The target is a type I restriction modification DNA specificity domain-containing protein from the Terrabacteria group.

Target sequence: MANFRNGKGHEKDIVADGRYIVVNSKFISTSGQVKKFSNKQICPLFTDDILMVMSDLPNGRALAKCYLVEADDRYTLNQRIGALSVKKHNVVDTKYLFYILNRNEQLLRYDNGVDQTNLKKNDILSIRIPVPAMDVQKQIVEVLDRFDAICNDLSIGLPAEIEARQIQYEYYLDKLLTFEKMAS

Starting binder sequence: MWDDLKNYFKVAKEVFKQIFKEIAELEEKGELTEEQKKRKEKLEKRFKELLEAGKELSKIIEKLEKEQ

This is the structural model for those sequences.
Amino acid sequence: MANFRNGKGHEKDIVADGRYIVVNSKFISTSGQVKKFSNKQICPLFTDDILMVMSDLPNGRALAKCYLVEADDRYTLNQRIGALSVKKHNVVDTKYLFYILNRNEQLLRYDNGVDQTNLKKNDILSIRIPVPAMDVQKQIVEVLDRFDAICNDLSIGLPAEIEARQIQYEYYLDKLLTFEKMAS
Amino acid sequence: MWDDLKNYFKVAKEVFKQIFKEIAELEEKGELTEEQKKRKEKLEKRFKELLEAGKELSKIIEKLEKEQ
């Protein structure tokens, strides 16, 4: 369903004013806000490449987090980051695959809570993903794009601790979202 | 199979919790500044939009599960 490429180390080539953005775990975990640069594009990346963090500390929030490349000739792939590209675009939409892979539970299960997790090529390529009809994939993408845009517009950060009054709101929220799923 | 799509409901639930918490905190302050009023109105609008998106995704998943 997708081609896979490994990144390579860039540590010797990091420069403050480099031409290429080095995609590492920090870049992906900050959604592109923290950048390092290199004048060498050791592992070129292209528009529609799906990048994935392959290594993280136990209980980390970056493992399997994905980033969608939006431009050619801007990025280079660092070690411990994988790049996936769709083989057959008439079967799988790239943004659909991006949303399905992002923090996918089948990959997060490799985190045992004790040791550093290092996903392998075959761990990633062996996960099972649903492949509905293309028009359904695009409907799902449209909905998830709206969800993402709303979250970014609100600048919602880390969850706050629960208070007693919040329990009432959670009840109604769970009823609206969970009940609709369970009733089906 | 469709559990991968259902993970977005967990994210939506956390976003809803944050929205309700912030609205509740604003309502406890009594009289709000103009900036606080704008923030509250934005939260309420985005909550409705997010709820509609979640309902749409739920319908899509329900349809797909019936087709299995």

All structures and effects described here were computed, with each design judged at its predicted interface, and none was measured.

## Round 1

The binder mutations Glu27 to Arg, Leu57 to Ser and Leu64 to Phe were together predicted to impair binding severely. The variant could not be placed reliably on the target. In the starting design, Glu27 in helix 1 had no lasting contact. In helix 2, Leu57 grazed the target's Ile140, Val143 and Leu144, and Leu64 rested on its Pro132 and Val136. A small polar serine and a bulky ring may both fit this nonpolar surface poorly, although their effects could not be separated. The starting sequence remained the working design.

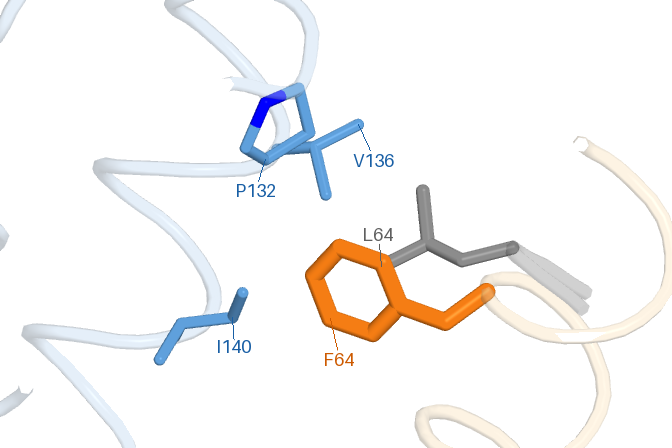
Leu64 to Phe, overlaid on the earlier design's pose near target Pro132, Val136 and Ile140, with the old side chain gray, the new one orange and target residues blue. In every panel, a dashed line is a polar contact in that particular model; some don't hold up in repeat predictions, and the text doesn't count them.

## Round 2

With Lys21 to Glu, Glu56 to Gln and Glu62 to Ala, the design was expected to be a weaker binder. In a shifted pose, position 21 traded a glancing contact with target Glu161 for a salt bridge to target Arg165. Position 56 gave up its salt bridge to target Arg146, instead hydrogen bonding to it and leaning on target Val143. Position 62 stayed clear of the interface. The lost charge pair in helix 2 may have mattered more than the new one in helix 1. The mutations were discarded.

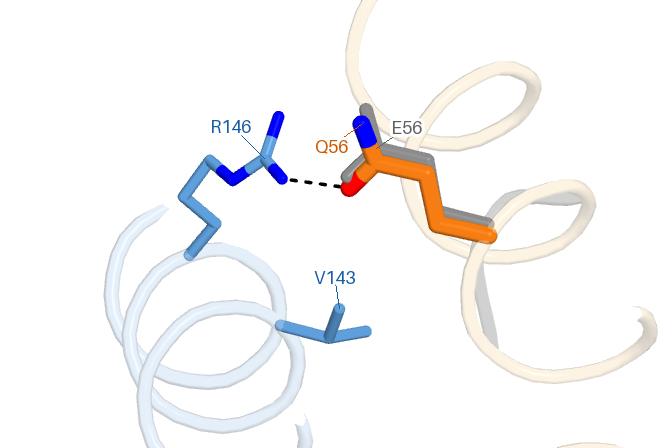
Glu56 to Gln, with target Val143 and Arg146.

## Round 3

Ala24 to Glu, in helix 1, was predicted to be harmless but no help. The alanine had lain against target Arg165, whereas the glutamate formed no persistent contact. An opposite charge nearby thus did not guarantee a salt bridge, and Ala24 was kept.

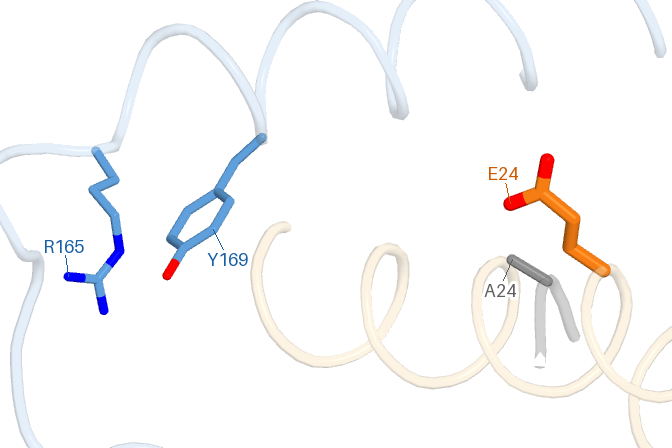
Ala24 to Glu, with target Arg165 and Tyr169.

## Round 4

A variant carrying Gln18 to Phe, Glu49 to Tyr and Ala53 to Met underperformed badly in silico. No dependable pose emerged. Gln18 in helix 1 had packed against target Ile156 and Leu158, while Glu49 and Ala53 in helix 2 had only brushed target Ile150 and Val143, respectively. All three replacements were larger, so crowding was a possible cause, and none was retained.

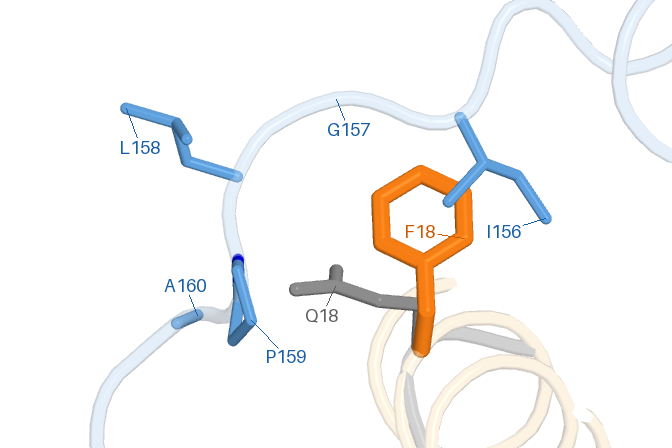
Gln18 to Phe, overlaid on the earlier design's pose beside target residues Ile156 to Ala160.

## Round 5

Gly54 to Met, in helix 2, was predicted to improve binding greatly. The glycine had made no stable contact, but the methionine packed against target Phe147. The binder also repositioned, bringing its Phe20 and Phe47 onto target Leu176. A flexible, nonpolar side chain suits an aromatic face, and replacing glycine may also have steadied the helix. This variant became the working design.

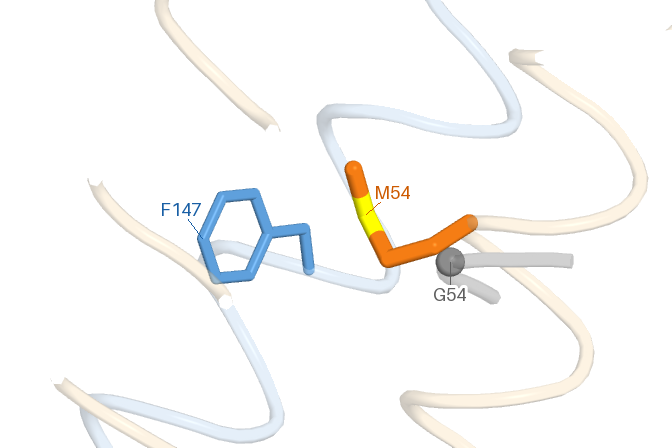
Gly54 to Met, with target Phe147.

## Round 6

Asn7 to Lys, in helix 1, left predicted binding essentially unchanged. The asparagine had rested on target Glu105, whereas the lysine hydrogen bonded to the backbone of target Tyr99, Ile100 and Asn102. Backbone carbonyls at the end of a helix are natural partners for an amino group. However, binder Phe20 and Phe47 lost touch with target Leu176, which may have offset any gain. The mutation was not adopted in this round.

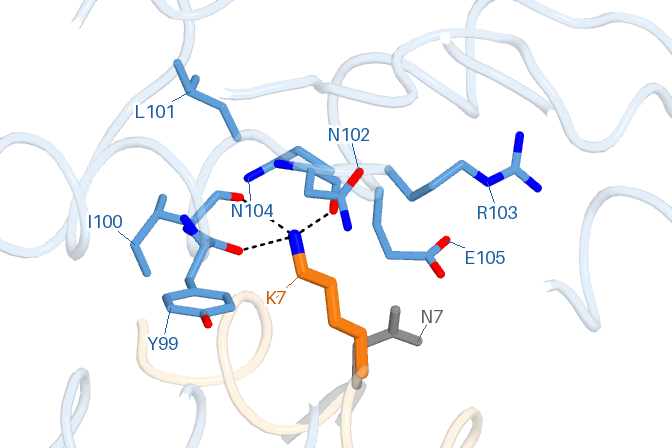
Asn7 to Lys, with target residues Tyr99 to Glu105.

## Round 7

Val15 to Gly, in helix 1, was predicted to be very harmful. The valine had nestled against target Phe147, Cys151 and Ile156, and the glycine only skimmed Ile156. Binder Arg39, Lys42 and Leu43 also lost their contacts with target Leu154, although binder Phe20 reached target Tyr169. Removing the side chain probably left a gap in the nonpolar interface and loosened the neighboring helix. Val15 stayed.

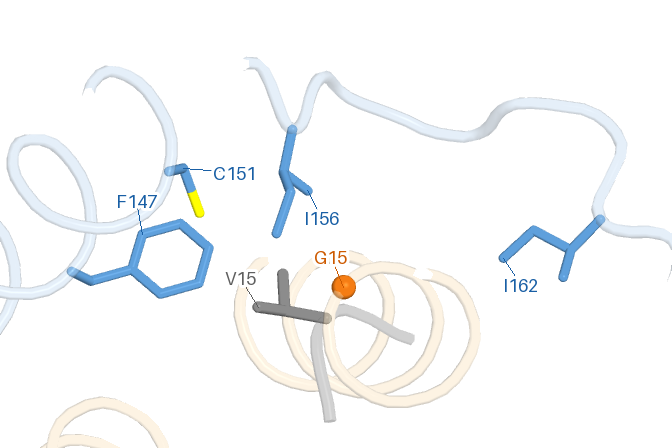
Val15 to Gly, with target Phe147, Cys151, Ile156 and Ile162.

## Round 8

Asn7 to Lys combined with Glu14 to Val, both in helix 1, gave a design predicted to bind more tightly. Lys7 again left target Glu105 for the backbone of target Tyr99, Ile100 and Asn102. Glu14 had lain against target Ile162, but Val14 had no regular partner. As the pose shifted, binder Phe16 replaced Phe20 and Phe47 on target Leu176, and binder Asp4 lost its hydrogen bond to target Gln106.

Because Lys7 alone had been neutral, the gain probably involved Val14, by itself or in combination. Removing a charge from beside a nonpolar residue could have helped. Both mutations entered the working design.

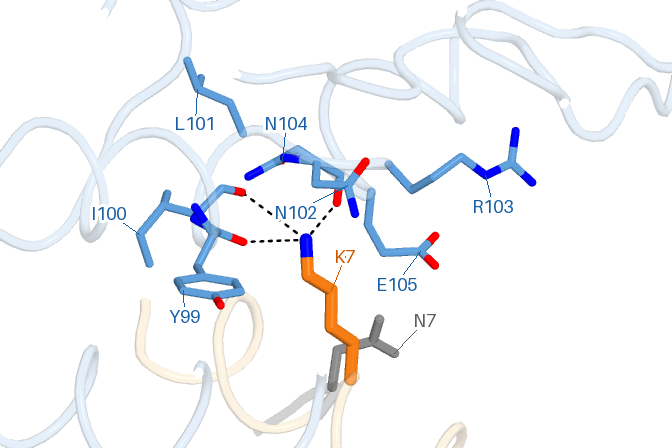
Asn7 to Lys, with target Tyr99, Ile100, Asn102 and their neighbors through Glu105.

## Round 9

Tyr8 to Lys, Phe20 to Met and Glu62 to Lys were jointly predicted to impair binding. Tyr8 in helix 1 had hydrogen bonded to the backbone of target Tyr99 and packed against target Tyr99, Leu144 and Phe147. The lysine retained only Leu144. Met20 settled on target Tyr169 and Tyr172, where Phe20 had just grazed the latter, and previously uninvolved position 62 now put a positive charge near target Lys181.

In the altered pose, binder Lys7 gained a salt bridge to target Glu105, but binder Asp4 and Leu5 slipped off target Ile100. Loss of the aromatic ring at position 8 and the new repulsion were both plausible costs. The set was dropped.

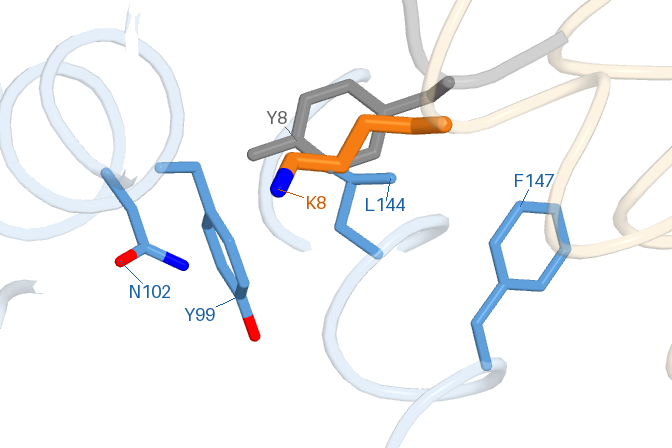
Tyr8 to Lys, with target Tyr99, Asn102, Leu144 and Phe147.

## Round 10

The combination of Ile19 to Thr, Ala24 to Gly and Leu64 to Ile was predicted to bind more weakly. The pose moved, and Thr19 in helix 1 scarcely reached target Leu154, against which the isoleucine had packed. Position 24 had no contact in either form, and Ile64 preserved the contact with target Val136. Reduced nonpolar packing at position 19, or a helix made more flexible by glycine, could explain the result. The working design was unchanged.

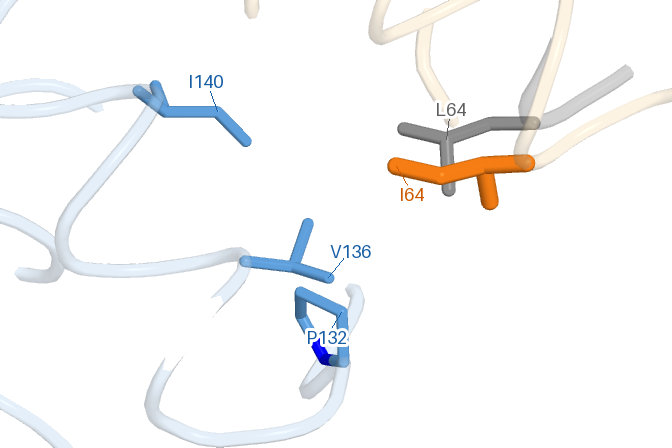
Leu64 to Ile, with target Pro132, Val136 and Ile140.

## Round 11

Lys10 to Glu, Glu22 to Lys and Phe47 to Ala together underperformed in silico. None of these positions held a consistent target contact before or after, so direct contacts did not explain the outcome. The binder shifted, and its Leu50 came away from target Ile150, although its Glu56 also escaped the like charge of target Glu142. Phe47 may have supported the binder's own helix packing. The mutations were not kept.

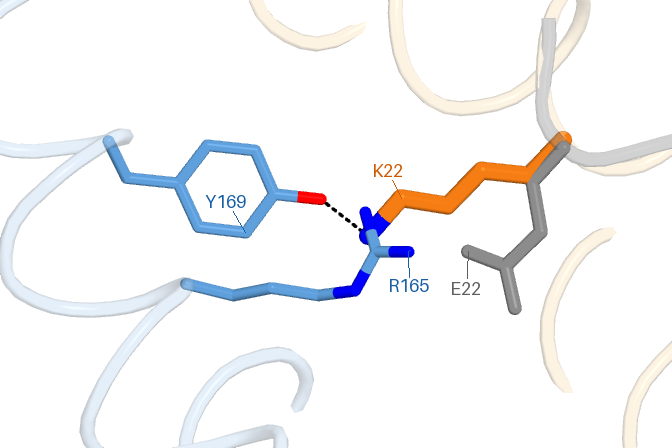
Glu22 to Lys, with the old binder overlaid on the new pose near target Arg165 and Tyr169.

## Round 12

Asp4 to Gln, early in helix 1, made no appreciable difference to predicted binding. The aspartate had packed on target Ile100 and hydrogen bonded to target Asn104. The glutamine lay against both and bonded to the backbone of target Asn102. Meanwhile, binder Lys7 left its earlier backbone partners for the backbone of target Arg103. The polar contacts appeared to be redistributed without net benefit, and Asp4 remained in the working design.

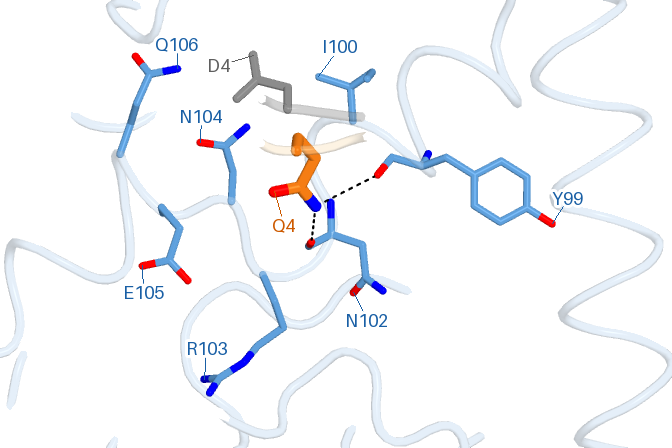
Asp4 to Gln, with target Tyr99, Ile100 and Asn102 through Gln106.

## Round 13

Reverting Met54 to Gly was expected to give a much weaker binder. The glycine made only marginal contact with target Phe147. In the resulting pose, binder Ala53 and Leu57 moved onto that ring, but binder Val11 left it and binder Phe16 left target Leu176. The neighbors apparently could not substitute for the methionine, in agreement with round 5, and Met54 was retained.

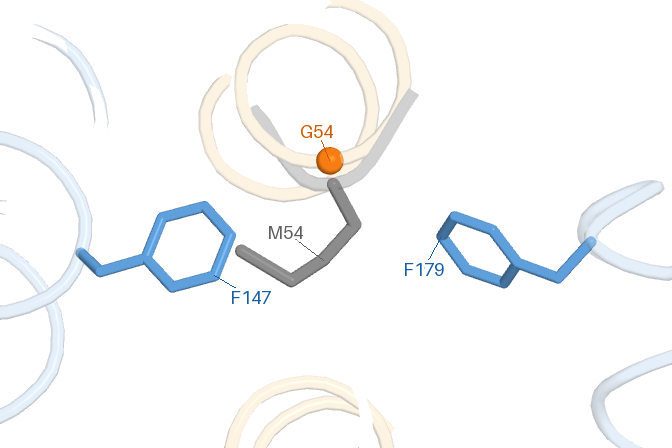
Met54 to Gly, with target Phe147 and Phe179.

## Round 14

For Glu28 to Met, in helix 1, the predicted effect on binding was neutral. Neither side chain engaged the target, although the pose shifted and binder Asp4 regained its hydrogen bond to target Gln106. A methionine with nothing to pack against seemed to offer little, and it was not carried forward.

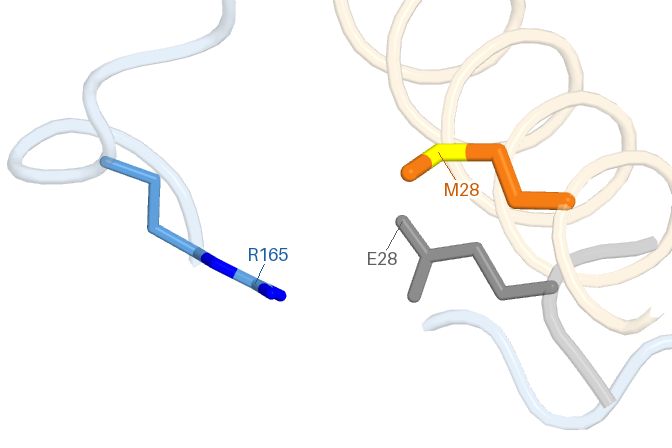
Glu28 to Met, with target Arg165.

## Round 15

Phe16 to Leu, Leu43 to Phe and Glu65 to Arg were collectively predicted to be harmful. Position 16 in helix 1 switched from target Leu176 to target Leu173. In helix 2, Phe43 sat on target Leu154 as the leucine had, and position 65 remained out of contact. The pose changed and binder Leu64 gained target Pro132. These exchanges gave no clear reason for the decline, and the variant was set aside.

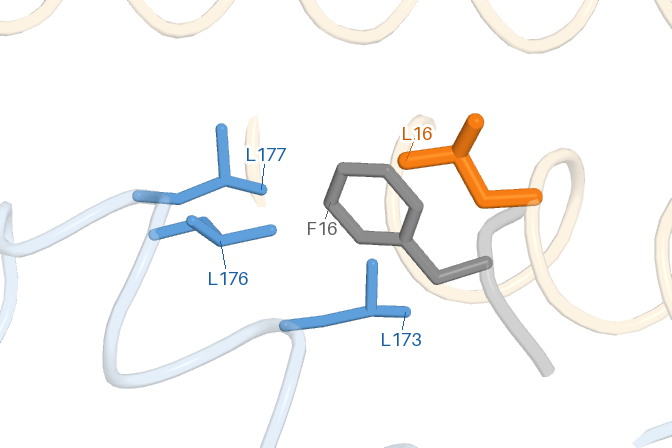
Phe16 to Leu, with target Leu173, Leu176 and Leu177.

## Round 16

With Ala24 to Met, Arg39 to Met and Lys42 to Glu, the design was predicted to bind far more weakly. Met24 only brushed target Glu163, Arg165 and Gln168. In helix 2, position 39 lost its light contact with target Asp153 and Leu154, and position 42 lost its packing and salt bridge with Asp153. As the binder moved, its Arg46 exchanged its own salt bridge to Asp153 for a backbone hydrogen bond and left target Ile150. Removing positive charge and adding an acid beside this aspartate was the likeliest cause. None of the mutations was adopted.

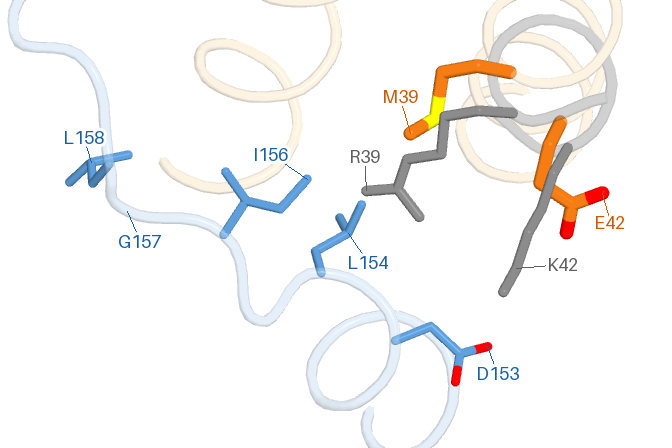
Arg39 to Met and Lys42 to Glu, with target Asp153, Leu154 and Ile156 through Leu158.

## Round 17

Asp4 to Gln, Val11 to Gly and Arg39 to Tyr together outperformed the working design in silico. Gln4 kept the packing on target Ile100 and replaced the hydrogen bond to target Asn104 with bonds to the backbone of target Tyr99, Ile100 and Asn102. Binder Lys7 moved to the backbone of target Arg103. Gly11 gave up the valine's contact with target Phe147, and Tyr39 lost the arginine's faint contacts with target Asp153 and Leu154. In the new pose, binder Ala53 packed on target Arg146 and Phe147, while binder Leu5 left target Ile100.

Gln4 alone had been neutral, so the gain probably required at least one of the other mutations. A smaller residue at position 11 may have let helix 2 settle closer, but this was not tested separately. All three were carried forward.

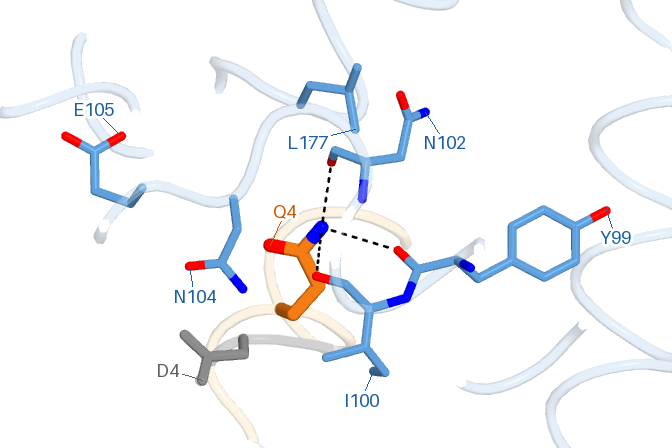
Asp4 to Gln, with the old binder overlaid on the new pose near target Tyr99, Ile100, Asn102, Asn104, Glu105 and Leu177.

## Final design and target preferences

The round 17 variant was the best overall, with a confidently modelled interface and much stronger predicted binding than the start. It carried Asp4 to Gln, Asn7 to Lys, Val11 to Gly, Glu14 to Val, Arg39 to Tyr and Gly54 to Met.

Final binder sequence: MWDQLKKYFKGAKVVFKQIFKEIAELEEKGELTEEQKKYKEKLEKRFKELLEAMKELSKIIEKLEKEQ

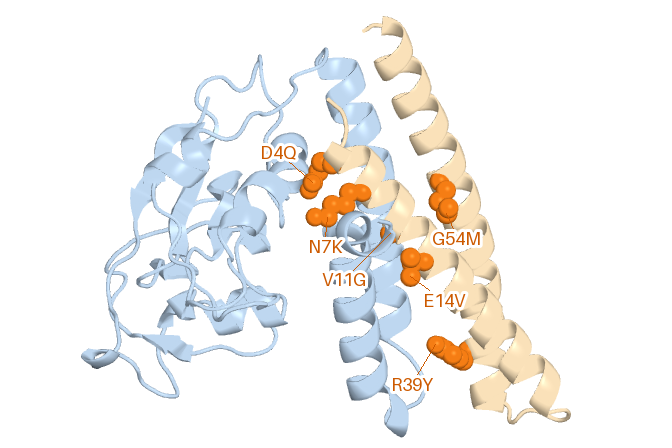
The final complex, with the target pale blue, the binder pale orange and side chains that differ from the start as orange spheres.

The predictions favored nonpolar coverage of target Phe147 above all. Binder Met54 and Val15 had the clearest support, since glycine at either position was very costly, and binder Ala12, Leu50, Ala53 and Leu57 also lay against that ring. The nonpolar surface continued with binder Ile19 on target Leu154, Leu5 and Ile60 on target Ile140, Leu64 on target Val136, and Trp2 on target Pro130 and Pro132.

Around this surface, the favored designs had aromatic Tyr8 against target Tyr99 and Leu144, and hydrogen bond donors at binder positions 4 and 7 facing the target backbone from Tyr99 to Arg103, though neither donor mutation helped alone. They also kept basic Lys42 and Arg46 beside target Asp153, and acidic Glu56 beside target Arg146.

On the evidence of combined mutations, the predictions argued against an acid at binder position 42, a neutral residue at 56, lysine at 8, small polar residues at 19 or 57, and simultaneous enlargement of 18, 49 and 53. Added nonpolar bulk was favored where it met a nonpolar partner, as at position 54, and brought no predicted benefit where it met nothing, as at position 28.